Student: The target is ferrous iron transport protein A: MEKTLKDLKPGESGIISMIKGKGPGKRRLMDMGVIKGTAILVEKVAPLGDPIEVKVKGYNLSFRREDAENIVIE

The starting antibody Fv, numbered sequentially along each chain, is: VH: QVQLVESGGGVVQPGRSLRLSCAASGFTFSDLAMHWVRQAPGKGLEWVAIIYYADGEEYYADSVKGRFTISRDNSKNTLHLQMNSLRAEDTAIYYCARIVPLLDGGGAYAVMDVWGQGTTVTVSS VL: QSVLTQPPSVSEAPRQRVTISCSGSSSNIGYEGVNWYQQFPGKAPKLLIYYNNKRPSGVSDRFSGSKSGTSASLAISGLQSEDEAYYYCAASDSSRPGTVFGGGTKLTVL

This is the structural model for those sequences.
């Protein structure tokens, strides 16, 4: 089973192994330095599972569930 | 000091090739996306190409797709633009620029914050 | 033709206020907002405003930006002769990679 950012709980971290897709969402993430090999820490998940707030490269980002499902974790 | 320095521009005939280089210093070159942006004489800015880290993902403006190739050598902190099949409309100053996330409160925004001074390419008979 | 539309030129007297408009679409300005660059003749562009209205460190508060829907505006107050330059808006566009630019606006201080 493929592990994604969605599967991490608050306080858990992982290393990004792949970002799926081709659209503007992927390019946006890559522009922000969210690429293969990047460490990512989940800080907060809203009650409905969306958004997912993370810390990456010293700054905070929010992801919608569908974007988080495209971020594969080692 | 953060610095980007382009080189390799010159005057060439249509149909010929040039290879531009951009030397980076004063920052960690790896992990940053890099752009080429050009400016024709008396005209505005036009994005040309971007290259991302490691995956080798590259994207091009439609006007140069198939003719230009962006590449990078992270061990030498150098960005390149191979320009083949040059046309008169490729005449421009070519800038390289780095993309960084700028922080603001709870978020970050990717911008081209540092640009080189440019290198001039002239394509004419 | 540039993807974002700017007036080719604007002018105003010293110490006055000028605005420079930038028109785009839901796929660019309406998607991720707008950045502004200042360019003096013979020089590289310099980041002036990012994400609609935010100033990088070192940029005077005489420069401010705003966005409404798919349009954006750069305002310069207390005009000085050293503000004479070209000003470009720029944005990401969801339909294509890279950055789209306005055609640039030449500011003249009378």

All structures and binding effects here are computed, not measured.

What does heavy-chain D31S+A108F do?

Tutor: The predicted effect is negative. Heavy-chain Asp31 has no stable contact, while Ala108 rests against target Tyr59. The mutant cannot be placed reliably. Phenylalanine may be too bulky there, but either mutation could be responsible.

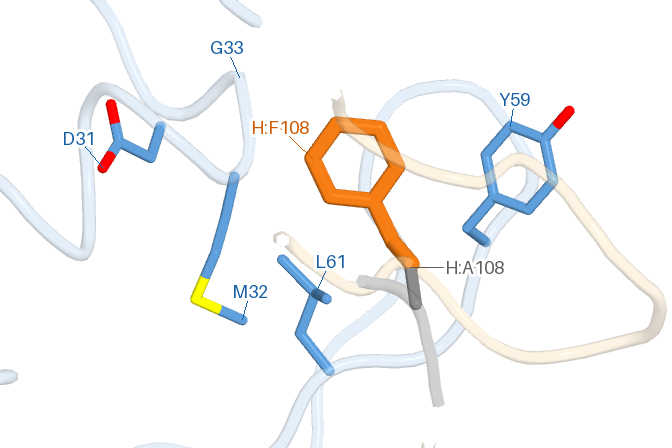
Heavy-chain A108F near target Met32 and Tyr59, with the old side chain gray, the new one orange and target residues blue. Only one of the repeated predictions is pictured each time, with dashes for its possible hydrogen bonds; some don't hold up in repeat predictions, and the text doesn't count them.

Student: And heavy-chain P101V, in CDR-H3?

Tutor: The prediction is essentially unchanged. Proline touches target Tyr59, and valine reaches target Met32 as well. However, light-chain Glu32 loses its packing and salt bridge with target Arg28, and light-chain Ser94 its backbone hydrogen bond to target Arg27, perhaps cancelling the gain. The starting design remains the baseline.

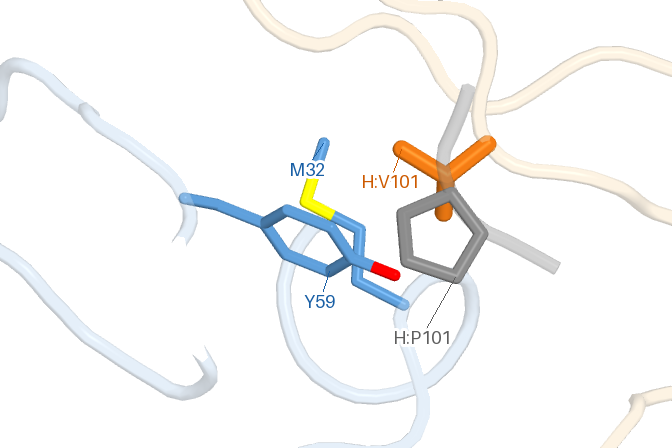
Heavy-chain P101V beside target Met32 and Tyr59.

Student: What about heavy-chain Y52N+L103M?

Tutor: It is a poorer predicted binder. Heavy-chain Tyr52, in CDR-H2, lies against target Met30 and Asp31 and hydrogen-bonds to that aspartate, while heavy-chain Leu103 touches target Tyr59. No dependable pose emerges for the mutant. Asparagine may be too short to replace tyrosine, though this step doesn't isolate it.

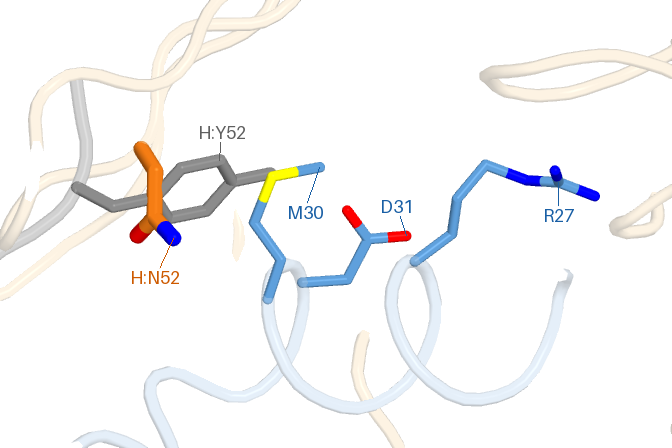
Heavy-chain Y52N with target Arg27, Met30 and Asp31.

Student: How does heavy-chain Y52I + light-chain R96K fare?

Tutor: It comes out behind in the prediction. Isoleucine cannot supply the tyrosine's side-chain hydrogen bond. Light-chain Arg96 has a backbone hydrogen bond to target Arg27, but the mutant's placement is too uncertain to say whether lysine keeps it.

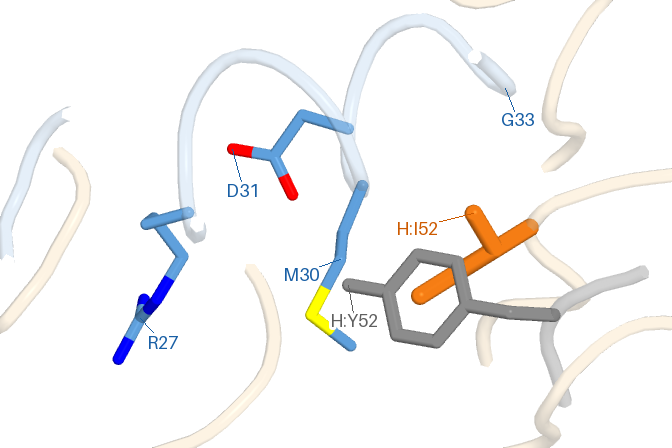
Heavy-chain Y52I near target Met30 and Asp31.

Student: And heavy-chain D31H+Y52F?

Tutor: Again the predicted effect is negative, with no trustworthy pose. Phenylalanine keeps the ring but lacks the hydroxyl that can bond to target Asp31. Since heavy-chain Asp31 has no lasting contact, the hydroxyl is the likelier explanation, although histidine could contribute.

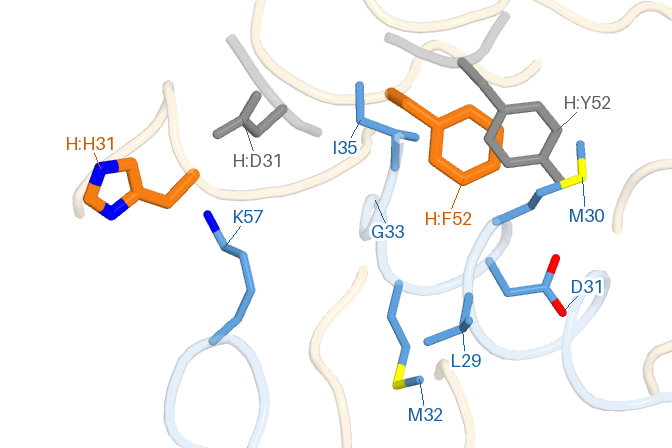
Heavy-chain D31H+Y52F with target Met30, Asp31, Ile35 and Lys57.

Student: What happens with heavy-chain P101V+L103P?

Tutor: This comes out ahead in the prediction and becomes the baseline. Heavy-chain Val101 again meets target Met32 and Tyr59, while Pro103 gives up leucine's contact with that tyrosine. The light-chain contacts survive this time. Because P101V alone is neutral, L103P appears to make the difference, at least alongside valine. Proline restricts the backbone and may hold the loop in a suitable shape.

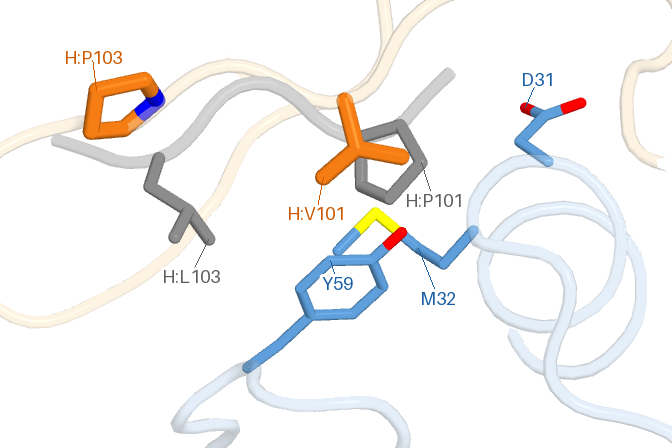
Heavy-chain P101V+L103P near target Met32 and Tyr59.

Student: What does heavy-chain Y59F+I99L do from there?

Tutor: It gives a better predicted binder, so both mutations are kept. In CDR-H2, heavy-chain Tyr59 touches target Met30, and phenylalanine adds target Arg27. In CDR-H3, Ile99 only grazes target Asp31, whereas leucine settles against it. Both changes suggest a closer fit to the target's helix, but their contributions cannot be separated.

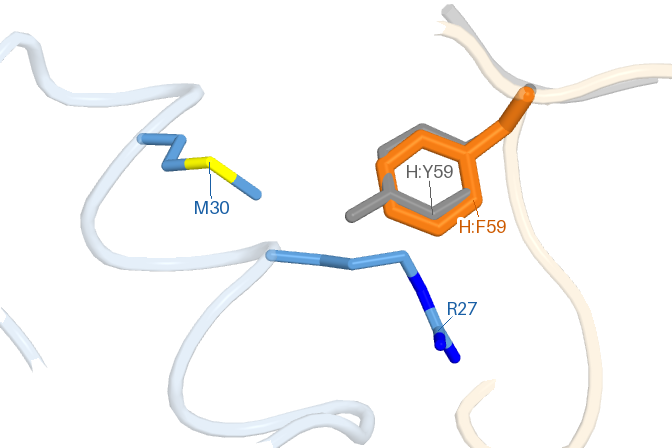
Heavy-chain Y59F beside target Arg27 and Met30.

Student: And heavy-chain A54G, in CDR-H2?

Tutor: The predicted effect is positive, and the mutation joins the baseline. Alanine rests on target Ile35, while glycine merely brushes Ile35 and Lys36. The gains are elsewhere: heavy-chain Tyr52 now reaches target Ile35, heavy-chain Asp55 forms a salt bridge with target Lys36, and heavy-chain Asp31 gains a backbone hydrogen bond to target Lys57. Removing a methyl group and freeing the backbone plausibly lets these neighbours move closer.

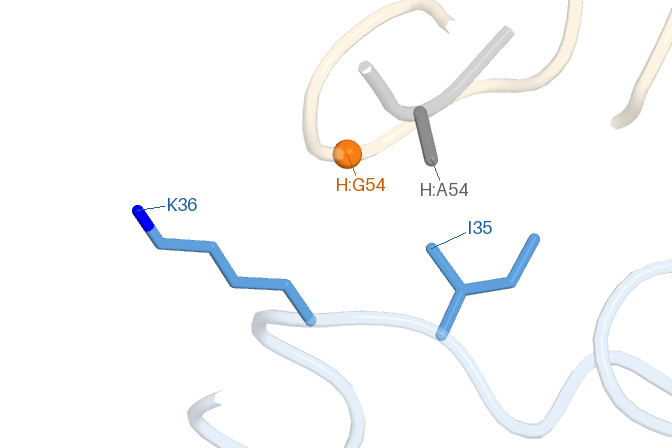
Heavy-chain A54G with target Ile35 and Lys36.

Student: How about heavy-chain V101E+A108V?

Tutor: It falls far behind in the prediction. Both original residues touch target Tyr59, and Val101 also meets target Met32. The mutant has no reliable pose. A charge against that largely hydrophobic patch is probably costly, though extra bulk at heavy-chain position 108 may also matter.

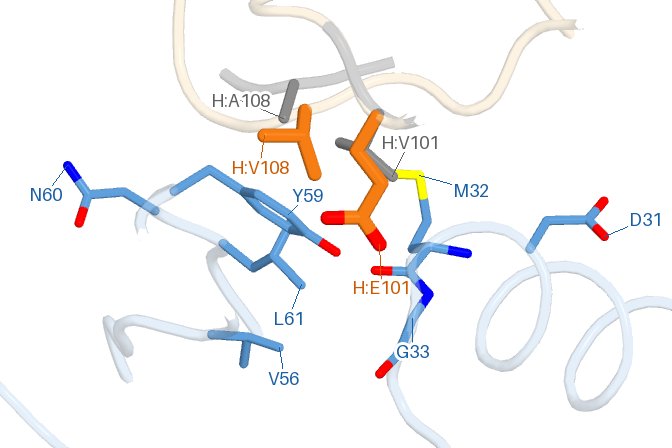
Heavy-chain V101E+A108V, overlaid on the baseline pose, near target Met32 and Tyr59.

Student: And heavy-chain E57L+V101L?

Tutor: That is a much poorer predicted binder. Leucine at heavy-chain position 57 still touches target Met30 but cannot make glutamate's salt bridge to target Lys26. Leu101 keeps valine's partners. Heavy-chain Tyr52 also loses target Ile35, and heavy-chain Asp55 its bridge to target Lys36. The lost charge pairs may hurt, but this step cannot assign the blame to either mutation.

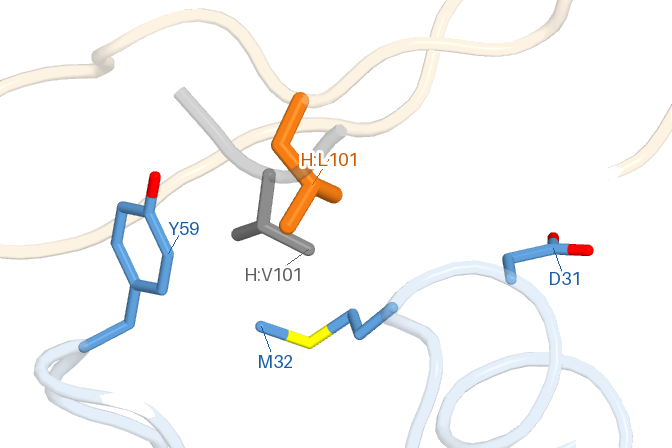
Heavy-chain V101L with target Asp31, Met32 and Tyr59.

Student: What does heavy-chain G107E do?

Tutor: Its predicted effect is negative. This CDR-H3 glycine lightly touches target Asn60, and glutamate finds no consistent partner. So small a contact change hardly explains the result; the loop may need glycine's flexibility.

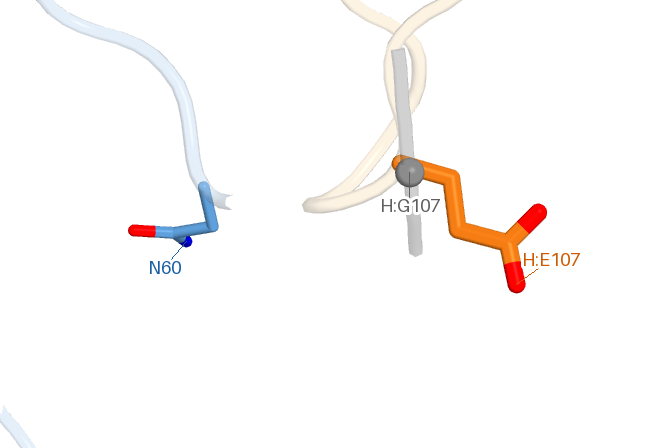
Heavy-chain G107E near target Asn60.

Student: What about heavy-chain Y52F alone?

Tutor: The predicted effect is strongly negative. In the baseline, the tyrosine contacts target Met30, Asp31 and Ile35 and hydrogen-bonds to the aspartate. With phenylalanine, the complex cannot be modelled confidently. Only the hydroxyl is removed, which points to that hydrogen bond as an anchor and fits the earlier substitutions here.

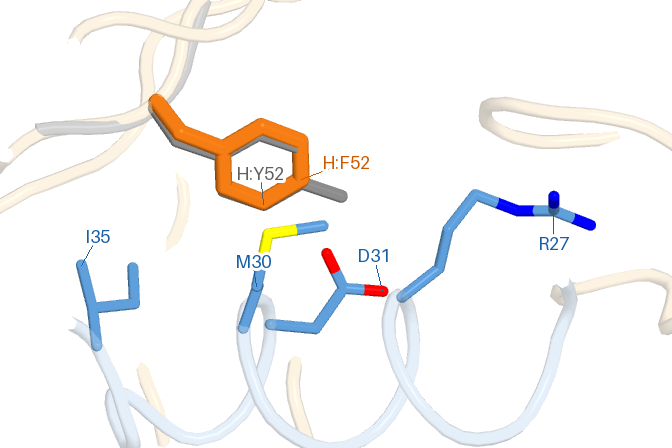
Heavy-chain Y52F, overlaid on the baseline pose, with target Met30, Asp31 and Ile35.

Student: And heavy-chain V101L alone?

Tutor: It comes out far behind in the prediction. Leucine retains target Met32 and Tyr59 and even adds a backbone hydrogen bond to the latter, so the contacts don't account for the drop. Perhaps the site suits compact residues such as valine or proline. This also means the E57L+V101L result need not reflect the loss of heavy-chain Glu57.

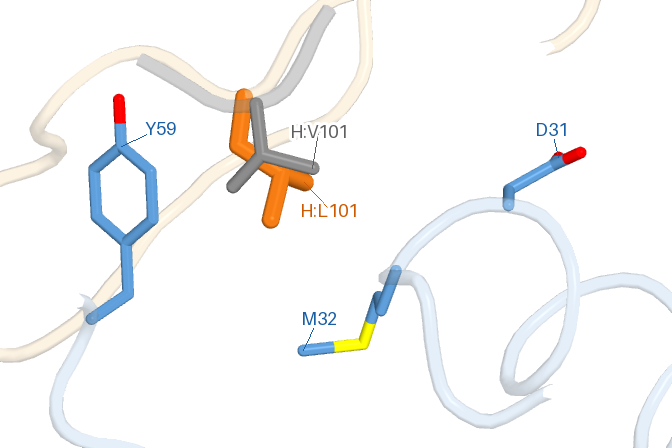
Heavy-chain V101L beside target Met32 and Tyr59.

Student: How does heavy-chain I50M + light-chain D93Q do?

Tutor: It is a far poorer predicted binder. In CDR-L3, glutamine turns a faint contact with target Arg27 into a backbone hydrogen bond, while heavy-chain Met50 loses isoleucine's slight touch on target Asp31. Heavy-chain Asp31 and Tyr53 both lose their hydrogen bonds to target Lys57, and heavy-chain Tyr52 leaves target Ile35. The wider disturbance seems to outweigh the local gain, whichever mutation causes it.

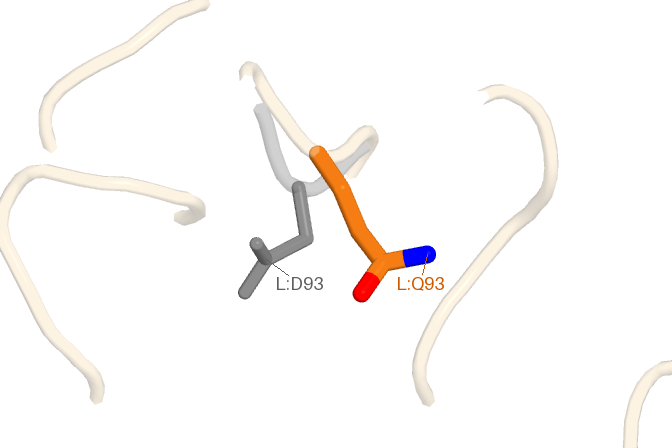
Light-chain D93Q, with the baseline binder overlaid on the mutant's pose.

Student: And heavy-chain D31V+I50V?

Tutor: The prediction puts it behind the baseline. In CDR-H1, Val31 preserves the backbone hydrogen bond to target Lys57, while heavy-chain Val50 loses the marginal contact with target Asp31. The contacts reveal little. Either losing a negative charge near the lysine or shrinking residue 50 could matter.

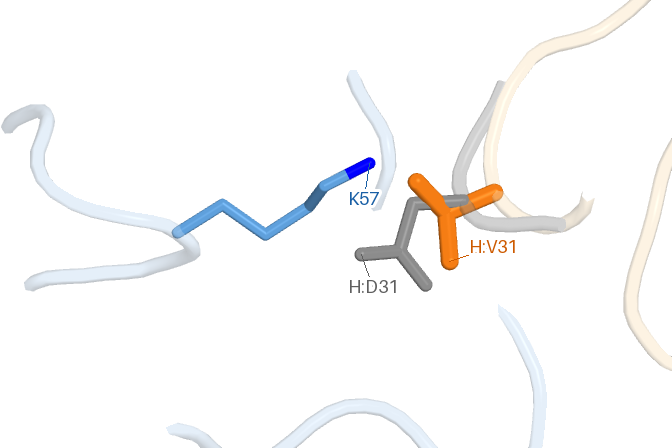
Heavy-chain D31V near target Lys57.

Student: Which design is best overall?

Tutor: The one carrying heavy-chain A54G+Y59F+I99L+P101V+L103P. It is a far better predicted binder than the start, and its interface is modelled with moderate confidence. Its sequence is: VH: QVQLVESGGGVVQPGRSLRLSCAASGFTFSDLAMHWVRQAPGKGLEWVAIIYYGDGEEFYADSVKGRFTISRDNSKNTLHLQMNSLRAEDTAIYYCARLVVLPDGGGAYAVMDVWGQGTTVTVSS VL: QSVLTQPPSVSEAPRQRVTISCSGSSSNIGYEGVNWYQQFPGKAPKLLIYYNNKRPSGVSDRFSGSKSGTSASLAISGLQSEDEAYYYCAASDSSRPGTVFGGGTKLTVL

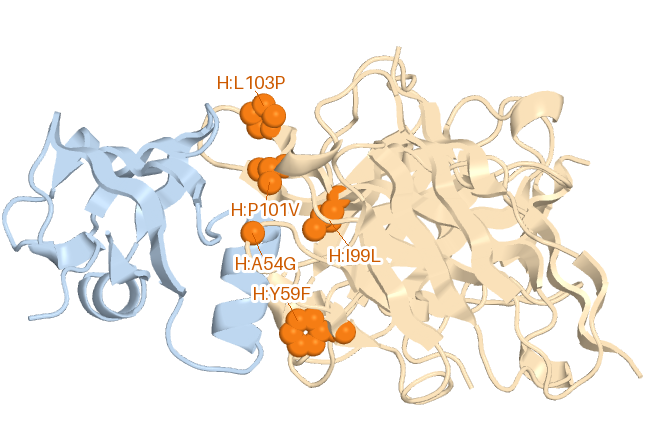
The final complex, with the target pale blue, the binder pale orange and side chains that differ from the start as orange spheres.

Student: So what does this target want from a binder?

Tutor: The predictions favor tyrosine at heavy-chain position 52, with its ring against target Met30 and Ile35 and its hydroxyl available to target Asp31. Glycine at heavy-chain 54 appears to help nearby residues reach target Ile35, Lys36 and Lys57. Target Met32 and Tyr59 are best served by compact, nonpolar heavy-chain residues, Val101 and Ala108, with Pro103 in the same loop. Heavy-chain Phe59 and Leu99 are favored as a pair against the helix.

Around this core, heavy-chain Asp55 and Glu57 and light-chain Glu32 offer negative charges to target Lys36, Lys26 and Arg28, respectively, and light-chain Ser94 and Arg96 hydrogen-bond to target Arg27, although no step isolates their worth.

On the heavy chain, the predictions argue against replacing Tyr52, putting leucine at 101 or putting glutamate at 107. Less certainly, since the evidence comes from paired mutations, they also discourage a charge at 101, more bulk at 108 and changes to Ile50.